# Shaping a nanobody against the phosphatase CheX

Our target is CheX from Bacillales, a phosphatase that removes the phosphate from the chemotaxis signalling protein CheY. The site we are looking at is a mostly helical surface with an adjoining loop, where greasy side chains lie among polar and acidic ones.

Here is the target: MSVKESTHITELLNATIKSINNVITMGNTISKPAIVEHTLHLNYGVLIGFVGEIKGKLIITGELEVFSMIGEKLFGMPLEGEMLKSFTGELGNMIAGGISTDIGNQGVEIDITSPTIIEGDSVLSGYKKGIQLQVQLDEAHHFELSLLIDD

And here is the starting nanobody: EVQLVESGGGLVQPGGSLRLSCAASGFTLSNFAMSWVRQAPGKGLEWIGVIFTGGDIYYNPSLKSLVTISRDNSKNTLYLQMNSLRAEDTATYYCARHPSGRSDEENSPGIIWGQGTTVTVSS

Predicted complex (target, then binder):
């Protein structure tokens, strides 16, 4: 593992944790990072790409109910259908935008892509290193955030 | 300093129309999801609608026929158009900035609220 890779991953991870805490205004607990080395399985979520000095993807996944709960807390009404998908994209934009801004202030320039909603059983592979955080909202509800880094 | 200032409230007769303004300073309005929320006297908060950063607008289904949200980015101002007003629409109306993970100079955690503007619908 090169010093360059370790530095980028640490900065990206710290920026991610800060961004989650800024966006998720309800109580939450963020897990220690876990390695995802081969494939990532998901059923619903949002994908946002990083381009620039770091290339990779941000993936936010979880049950539809969890995203509906986050959105209802933020907007005071139930989210469903196309509105829920639009919100899931907005959540991705909020978190990824915060990462990009924070890491840019540290001298690492990246841009983010538009969010892509993923629906249905999907398998992502082909990344060099994957790091996953679990964000626990309460006893019954959590979502995962994965950083999939290219080389 | 981040501020939201609502204006345009006042006394209006039933059946009337009113446009509220929310002037934003200290941040670029279009970089944040923005909402209108109201609180009738003695009641809890009732969410009216949201405009997302991409421009999509969603409304509380019970209020959808009464309201229209719009944004003028050149004036950094959010608007709420209300039509066919009734006495039950009497409330204090707030605009709110939703959190963003972006670390702009003026970004802060949590929802940022304006001071509110009061609308009274009375014959």

Residues are numbered sequentially along each chain, not by an antibody scheme. Every structure and binding outcome we discuss is computed, and none is measured.

At the start, the binder's CDR2 places F52 against target F75, S86, F87 and E90, while binder T53 and D56 hydrogen-bond to target E90 and S86, respectively. Framework residue W47 lies on target F75, G76 and M77, and CDR3 makes hydrogen bonds to the backbone of target L74 and M94. Each mutant is built on the best design so far and compared with it.

## 1. S35M and R102D

In the prediction, S35M with R102D seems to hurt binding badly. Beforehand, S35 in CDR1 only grazes target F75, and R102 in CDR3 brushes target G97, G98 and T101. The mutant cannot be placed reliably on the target. Such light contacts do not explain so large a drop, and we cannot separate the edits.

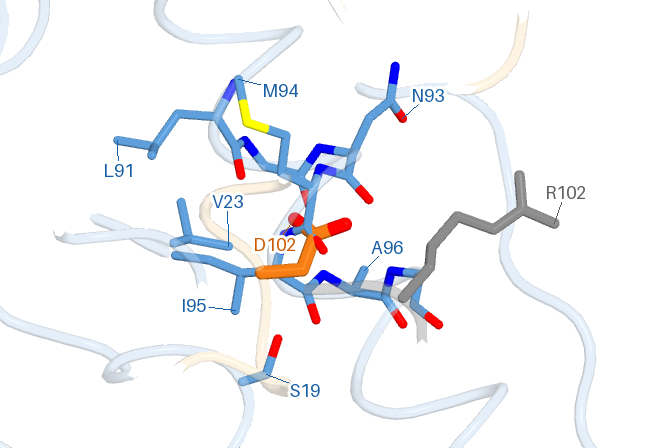
R102D, laid onto the earlier pose near target N93, M94 and G97, with the old side chain gray, the new one orange and target residues blue. Each close-up shows one of several predicted models, with close polar atoms joined by dashes; a bond that most other predictions lack is treated as absent in the text.

## 2. S35M and G101R

With S35M and G101R, the nanobody likely ranks below the best design so far in predicted binding. G101 in CDR3 starts with a backbone hydrogen bond to target M94, and the mutant has no dependable pose. Glycine allows a close approach that arginine might obstruct, but S35M could also be responsible.

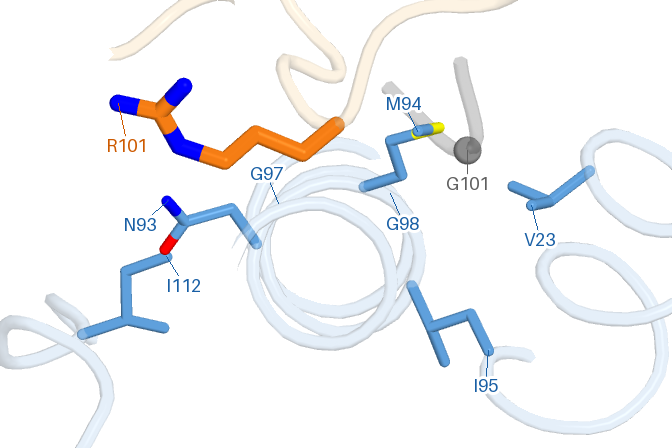
G101R, laid onto the earlier pose beside target M94, G97 and G98.

## 3. F52R

For binding to the target, F52R is predicted to be very harmful. The binder's phenylalanine sits among target F75, S86, F87 and E90, and with arginine there, no convincing complex emerges. We might expect target E90 to welcome a positive charge, but the aromatic neighbours probably make this a place for a nonpolar ring.

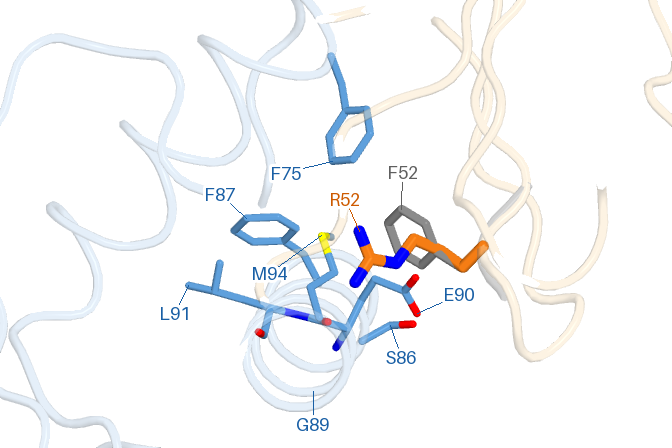
F52R, laid onto the earlier pose among target F75, S86, F87 and E90.

## 4. Y58W and R102L

Y58W with R102L seems to weaken predicted binding. Y58 in CDR2 rests on target M83 and S86, while binder R102 makes only glancing contact. The mutant's placement is uncertain, so we cannot tell whether the larger ring or the lost charge is at fault.

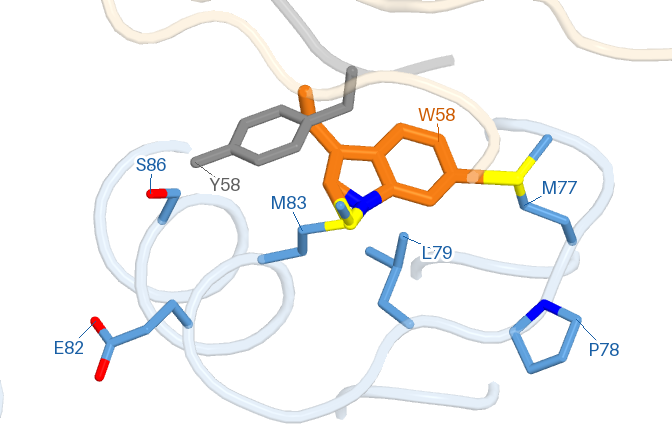
Y58W beside target E82, M83 and S86.

## 5. D56Y and S100D

With D56Y and S100D, the binder is expected to rank far below the best design so far. D56 in CDR2 hydrogen-bonds to target S86, and S100 in CDR3 skims target N22, V23 and M94. No reliable pose survives the change. Losing that bond could be costly, as could bringing a charge near greasy side chains.

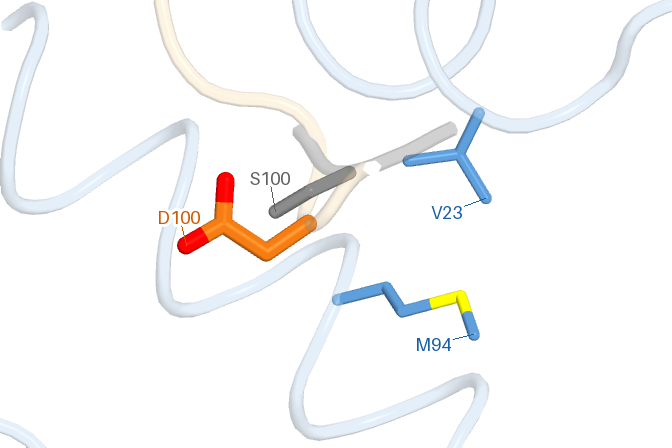
S100D near target V23 and M94.

## 6. S103Y and S108A

For binding to the target, S103Y with S108A is predicted to be beneficial, and we carry both forward. Binder S103 lies against target T101, but the tyrosine replacing it finds no lasting partner. Binder position 108 has none before or after. Direct contacts do not explain the gain, though a change in the shape of CDR3 might.

In this new best design so far, binder R102 forms a salt bridge with target D111, and binder Y58 hydrogen-bonds to target E82 and S86.

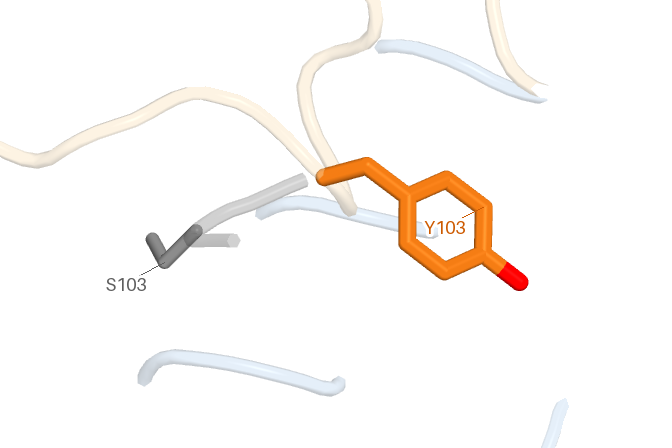
S103Y, with the old binder laid onto the new pose and no target residue close enough to draw.

## 7. F52L and R102E

F52L with R102E seems to damage modelled binding severely. The mutant has no trustworthy pose, so we reason from what is removed. Leucine keeps binder position 52 greasy but gives up the ring beside target F75 and F87. Glutamate puts a negative charge where binder R102 pairs with target D111. Either could account for the loss.

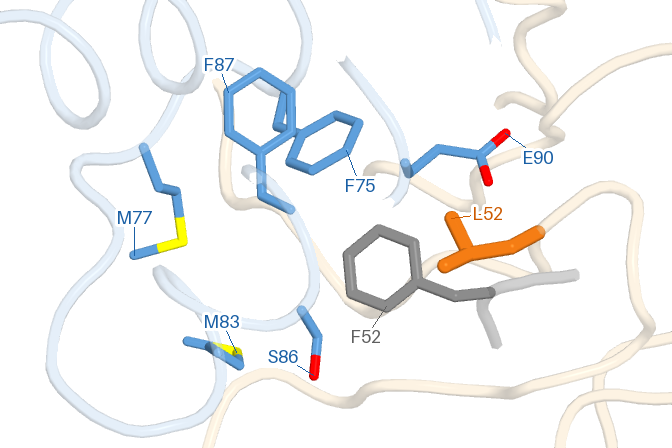
F52L among target F75, S86, F87 and E90.

## 8. Y58K

With Y58K, predicted binding likely falls below that of the best design so far. The lysine still lies along target E82, M83 and S86, but it lacks the tyrosine's hydrogen bonds to S86 and the E82 backbone. Elsewhere, binder R102 loses its salt bridge with target D111. In this setting, nothing appears to make up for those losses, and the tyrosine stays.

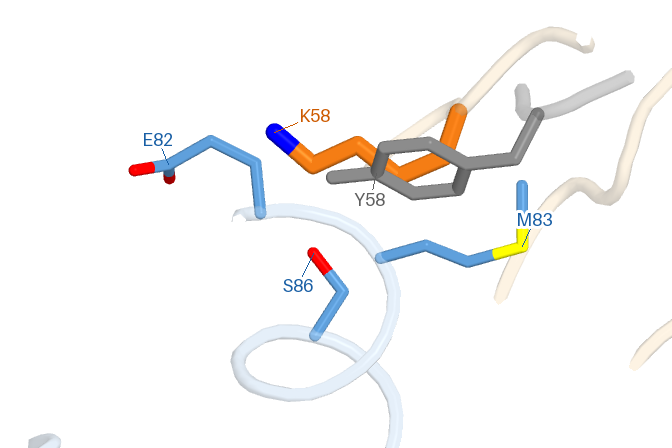
Y58K against target E82, M83 and S86.

## 9. R102N

For binding to the target, R102N is computed to be harmful. The arginine rests on target G97 and pairs with target D111, whereas asparagine only brushes target G97 and I112. Since this edit stands alone, we can infer that the arginine's reach, its charge or both are useful here.

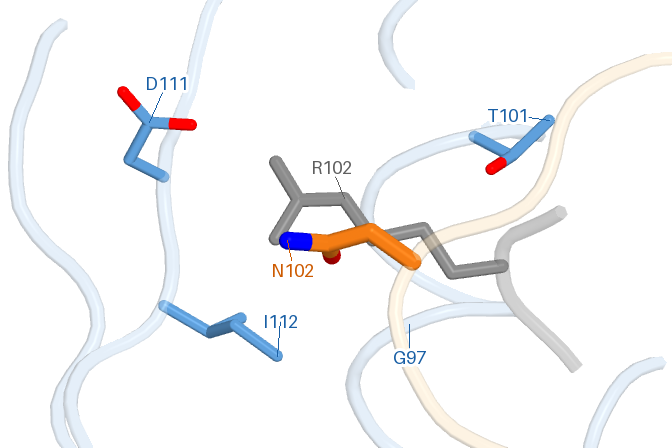
R102N near target G97, T101, D111 and I112.

## 10. V50D and F52N

V50D with F52N seems to cost a great deal of predicted binding. In CDR2, V50 touches target M77, and F52 sits against target F75 and F87. With both made polar, the nanobody finds no settled position. Burying aspartate and asparagine against this greasy patch would probably strip away their water with little in return.

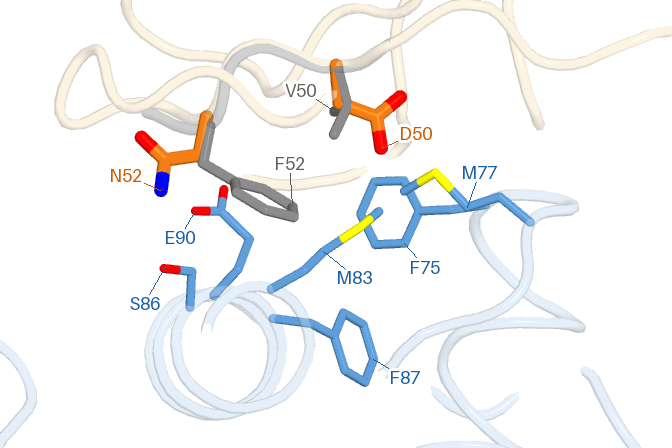
V50D and F52N, laid onto the earlier pose near target F75, M77 and F87.

## 11. T53H and G101M

With T53H and G101M, the design is predicted to rank far below the best design so far as a binder. T53 in CDR2 hydrogen-bonds to target E90 through both backbone and side chain, while binder G101 lightly touches the target helix around M94 and G98. The mutant's pose is unresolved. Both replacements are larger, so crowding is plausible at either position.

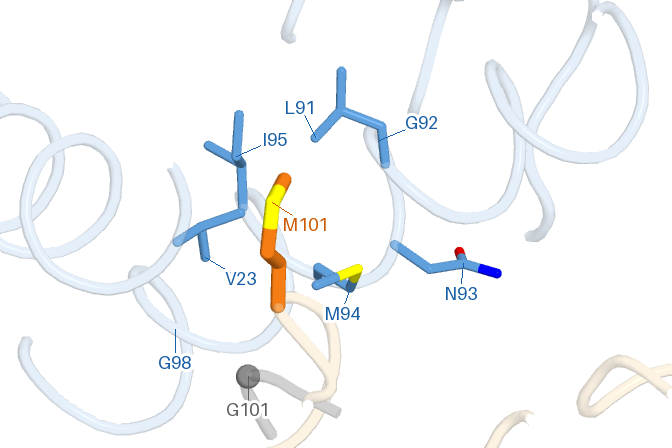
G101M, laid onto the earlier pose near target V23, M94 and G98.

## 12. F52R and Y58F

For modelled binding, F52R with Y58F is very harmful, and the complex cannot be placed with confidence. Y58F removes the hydroxyl that lets the binder's tyrosine hydrogen-bond to target E82 and S86. But F52R alone causes a large drop in the starting design, so we learn little about that hydroxyl.

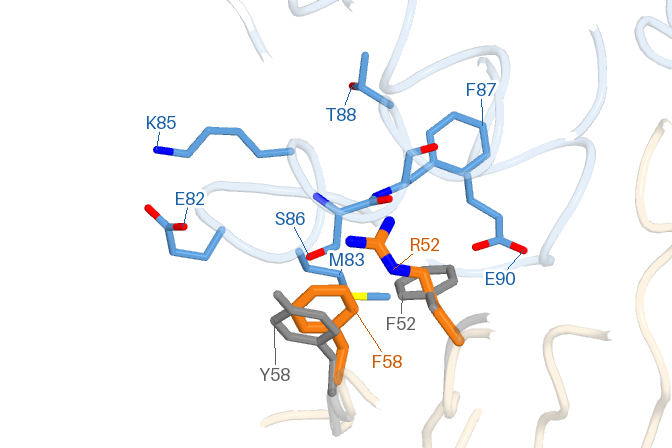
F52R and Y58F, laid onto the earlier pose near target E82, S86, F87 and E90.

## 13. F52H

F52H seems to hurt predicted binding severely. Histidine offers a flat ring in place of the one that meets target F75, S86, F87 and E90, yet no reliable pose results. It is smaller and more polar than phenylalanine, which suggests that the position needs size and greasiness as well as a ring.

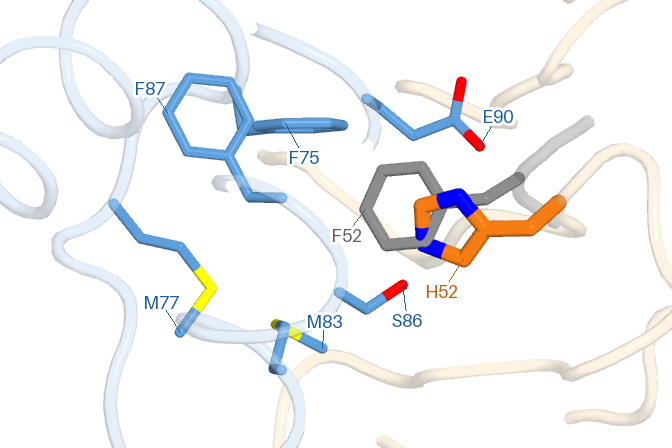
F52H among target F75, S86, F87 and E90.

## 14. G54F and P109G

With G54F and P109G, the nanobody likely ranks above the best design so far in predicted binding, and both edits are kept. G54 in CDR2 has no stable contact, whereas phenylalanine reaches target N93 and P115. Nearby, binder F52 gains contact with target M83, and binder D56 settles against target S86.

Position 109 in CDR3 makes no lasting contact either way. The new ring is a tempting explanation, because it widens the interface, but replacing proline may also help by relaxing CDR3.

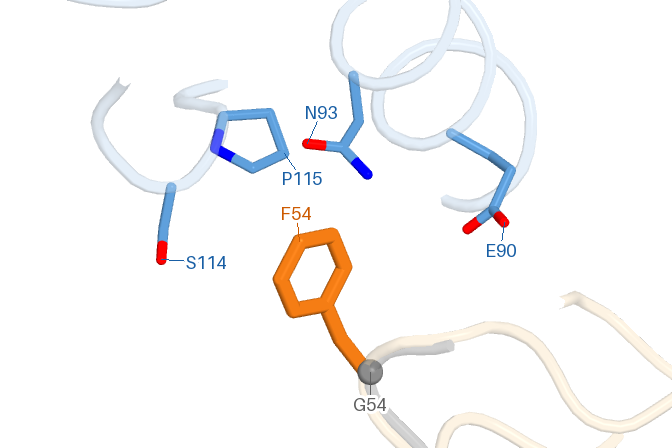
G54F near target E90, N93, S114 and P115.

## 15. Y58K

For binding to the target, Y58K is now predicted to be beneficial, and we carry it forward. As before, lysine stays against target E82, M83 and S86 without the tyrosine's hydrogen bonds. This time, binder A33 gains contact with target E90, binder V50 meets target M83, and binder T53 hydrogen-bonds to target N93. In exchange, binder F54 leaves target N93, and binder D56 sits less closely on target S86.

Notice that only G54F and P109G distinguish this from mutant 8. They may allow a small shift that makes lysine worthwhile, so an edit's value can depend on the rest of the design.

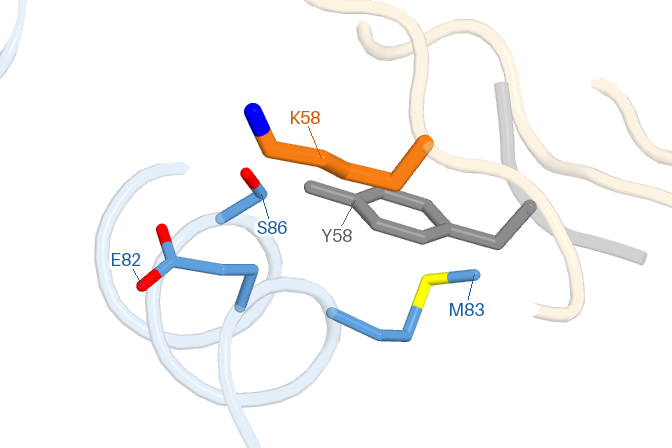
Y58K beside target E82, M83 and S86.

## 16. P99G

In the prediction, P99G seems to hurt binding greatly. P99 in CDR3 only grazes target L74 and M94, and glycine still brushes L74. The larger changes lie elsewhere: binder R102 loses its packing and hydrogen bond with target G97, and binder A33 leaves target E90, although binder V50 gains target F75. The rigid proline probably holds the loop in a useful shape, and it stays.

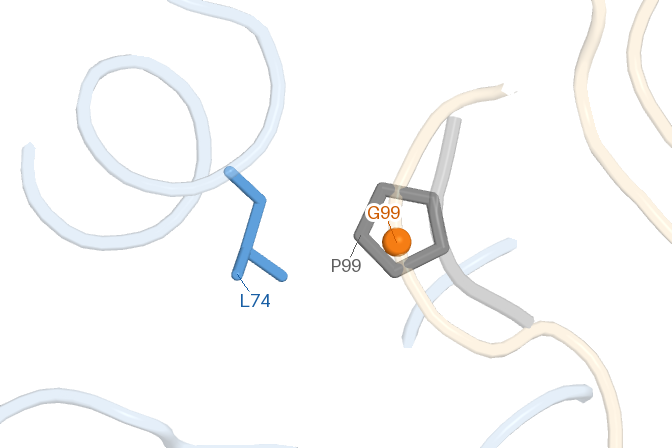
P99G near target L74.

## What this target wants

The best design overall is mutant 15, which carries G54F, Y58K, S103Y, S108A and P109G. It is predicted to bind far better than the start, and its interface is modelled with confidence.

Here is its sequence: EVQLVESGGGLVQPGGSLRLSCAASGFTLSNFAMSWVRQAPGKGLEWIGVIFTFGDIKYNPSLKSLVTISRDNSKNTLYLQMNSLRAEDTATYYCARHPSGRYDEENAGGIIWGQGTTVTVSS

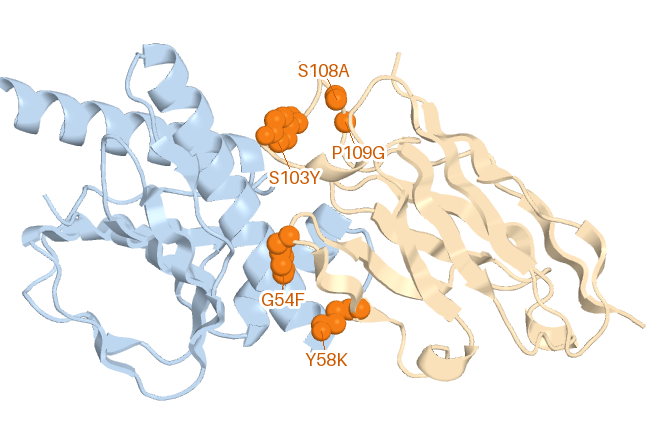
The whole final complex, with the target pale blue, the binder pale orange and side chains that differ from the start as orange spheres.

The predictions favor a nonpolar core over target F75, M77, M83 and F87. Its centre is binder F52, supported by A33, W47, V50, H98 and I111. Every mutant that replaces F52 fares far worse, although only arginine and histidine are tested alone.

Around that core, they favor threonine at binder position 53, hydrogen-bonding to target E90 and N93, and aspartate at 56, bonding to target S86, though neither is changed in isolation. A phenylalanine at binder position 54 extends the interface to target G89 and P115. Binder position 58 lies along target E82, M83 and S86, where lysine beats tyrosine only with G54F and P109G present.

In CDR3, the predictions favor proline at 99 and arginine at 102, which ends up hydrogen-bonding to target T101 and the backbone of target G97. Glycine at binder position 101 also looks safer than a long side chain, on the evidence of paired edits. What they disfavor is bringing polar groups into the core, shortening that arginine, or replacing P99 with a flexible glycine, however little the proline touches the target.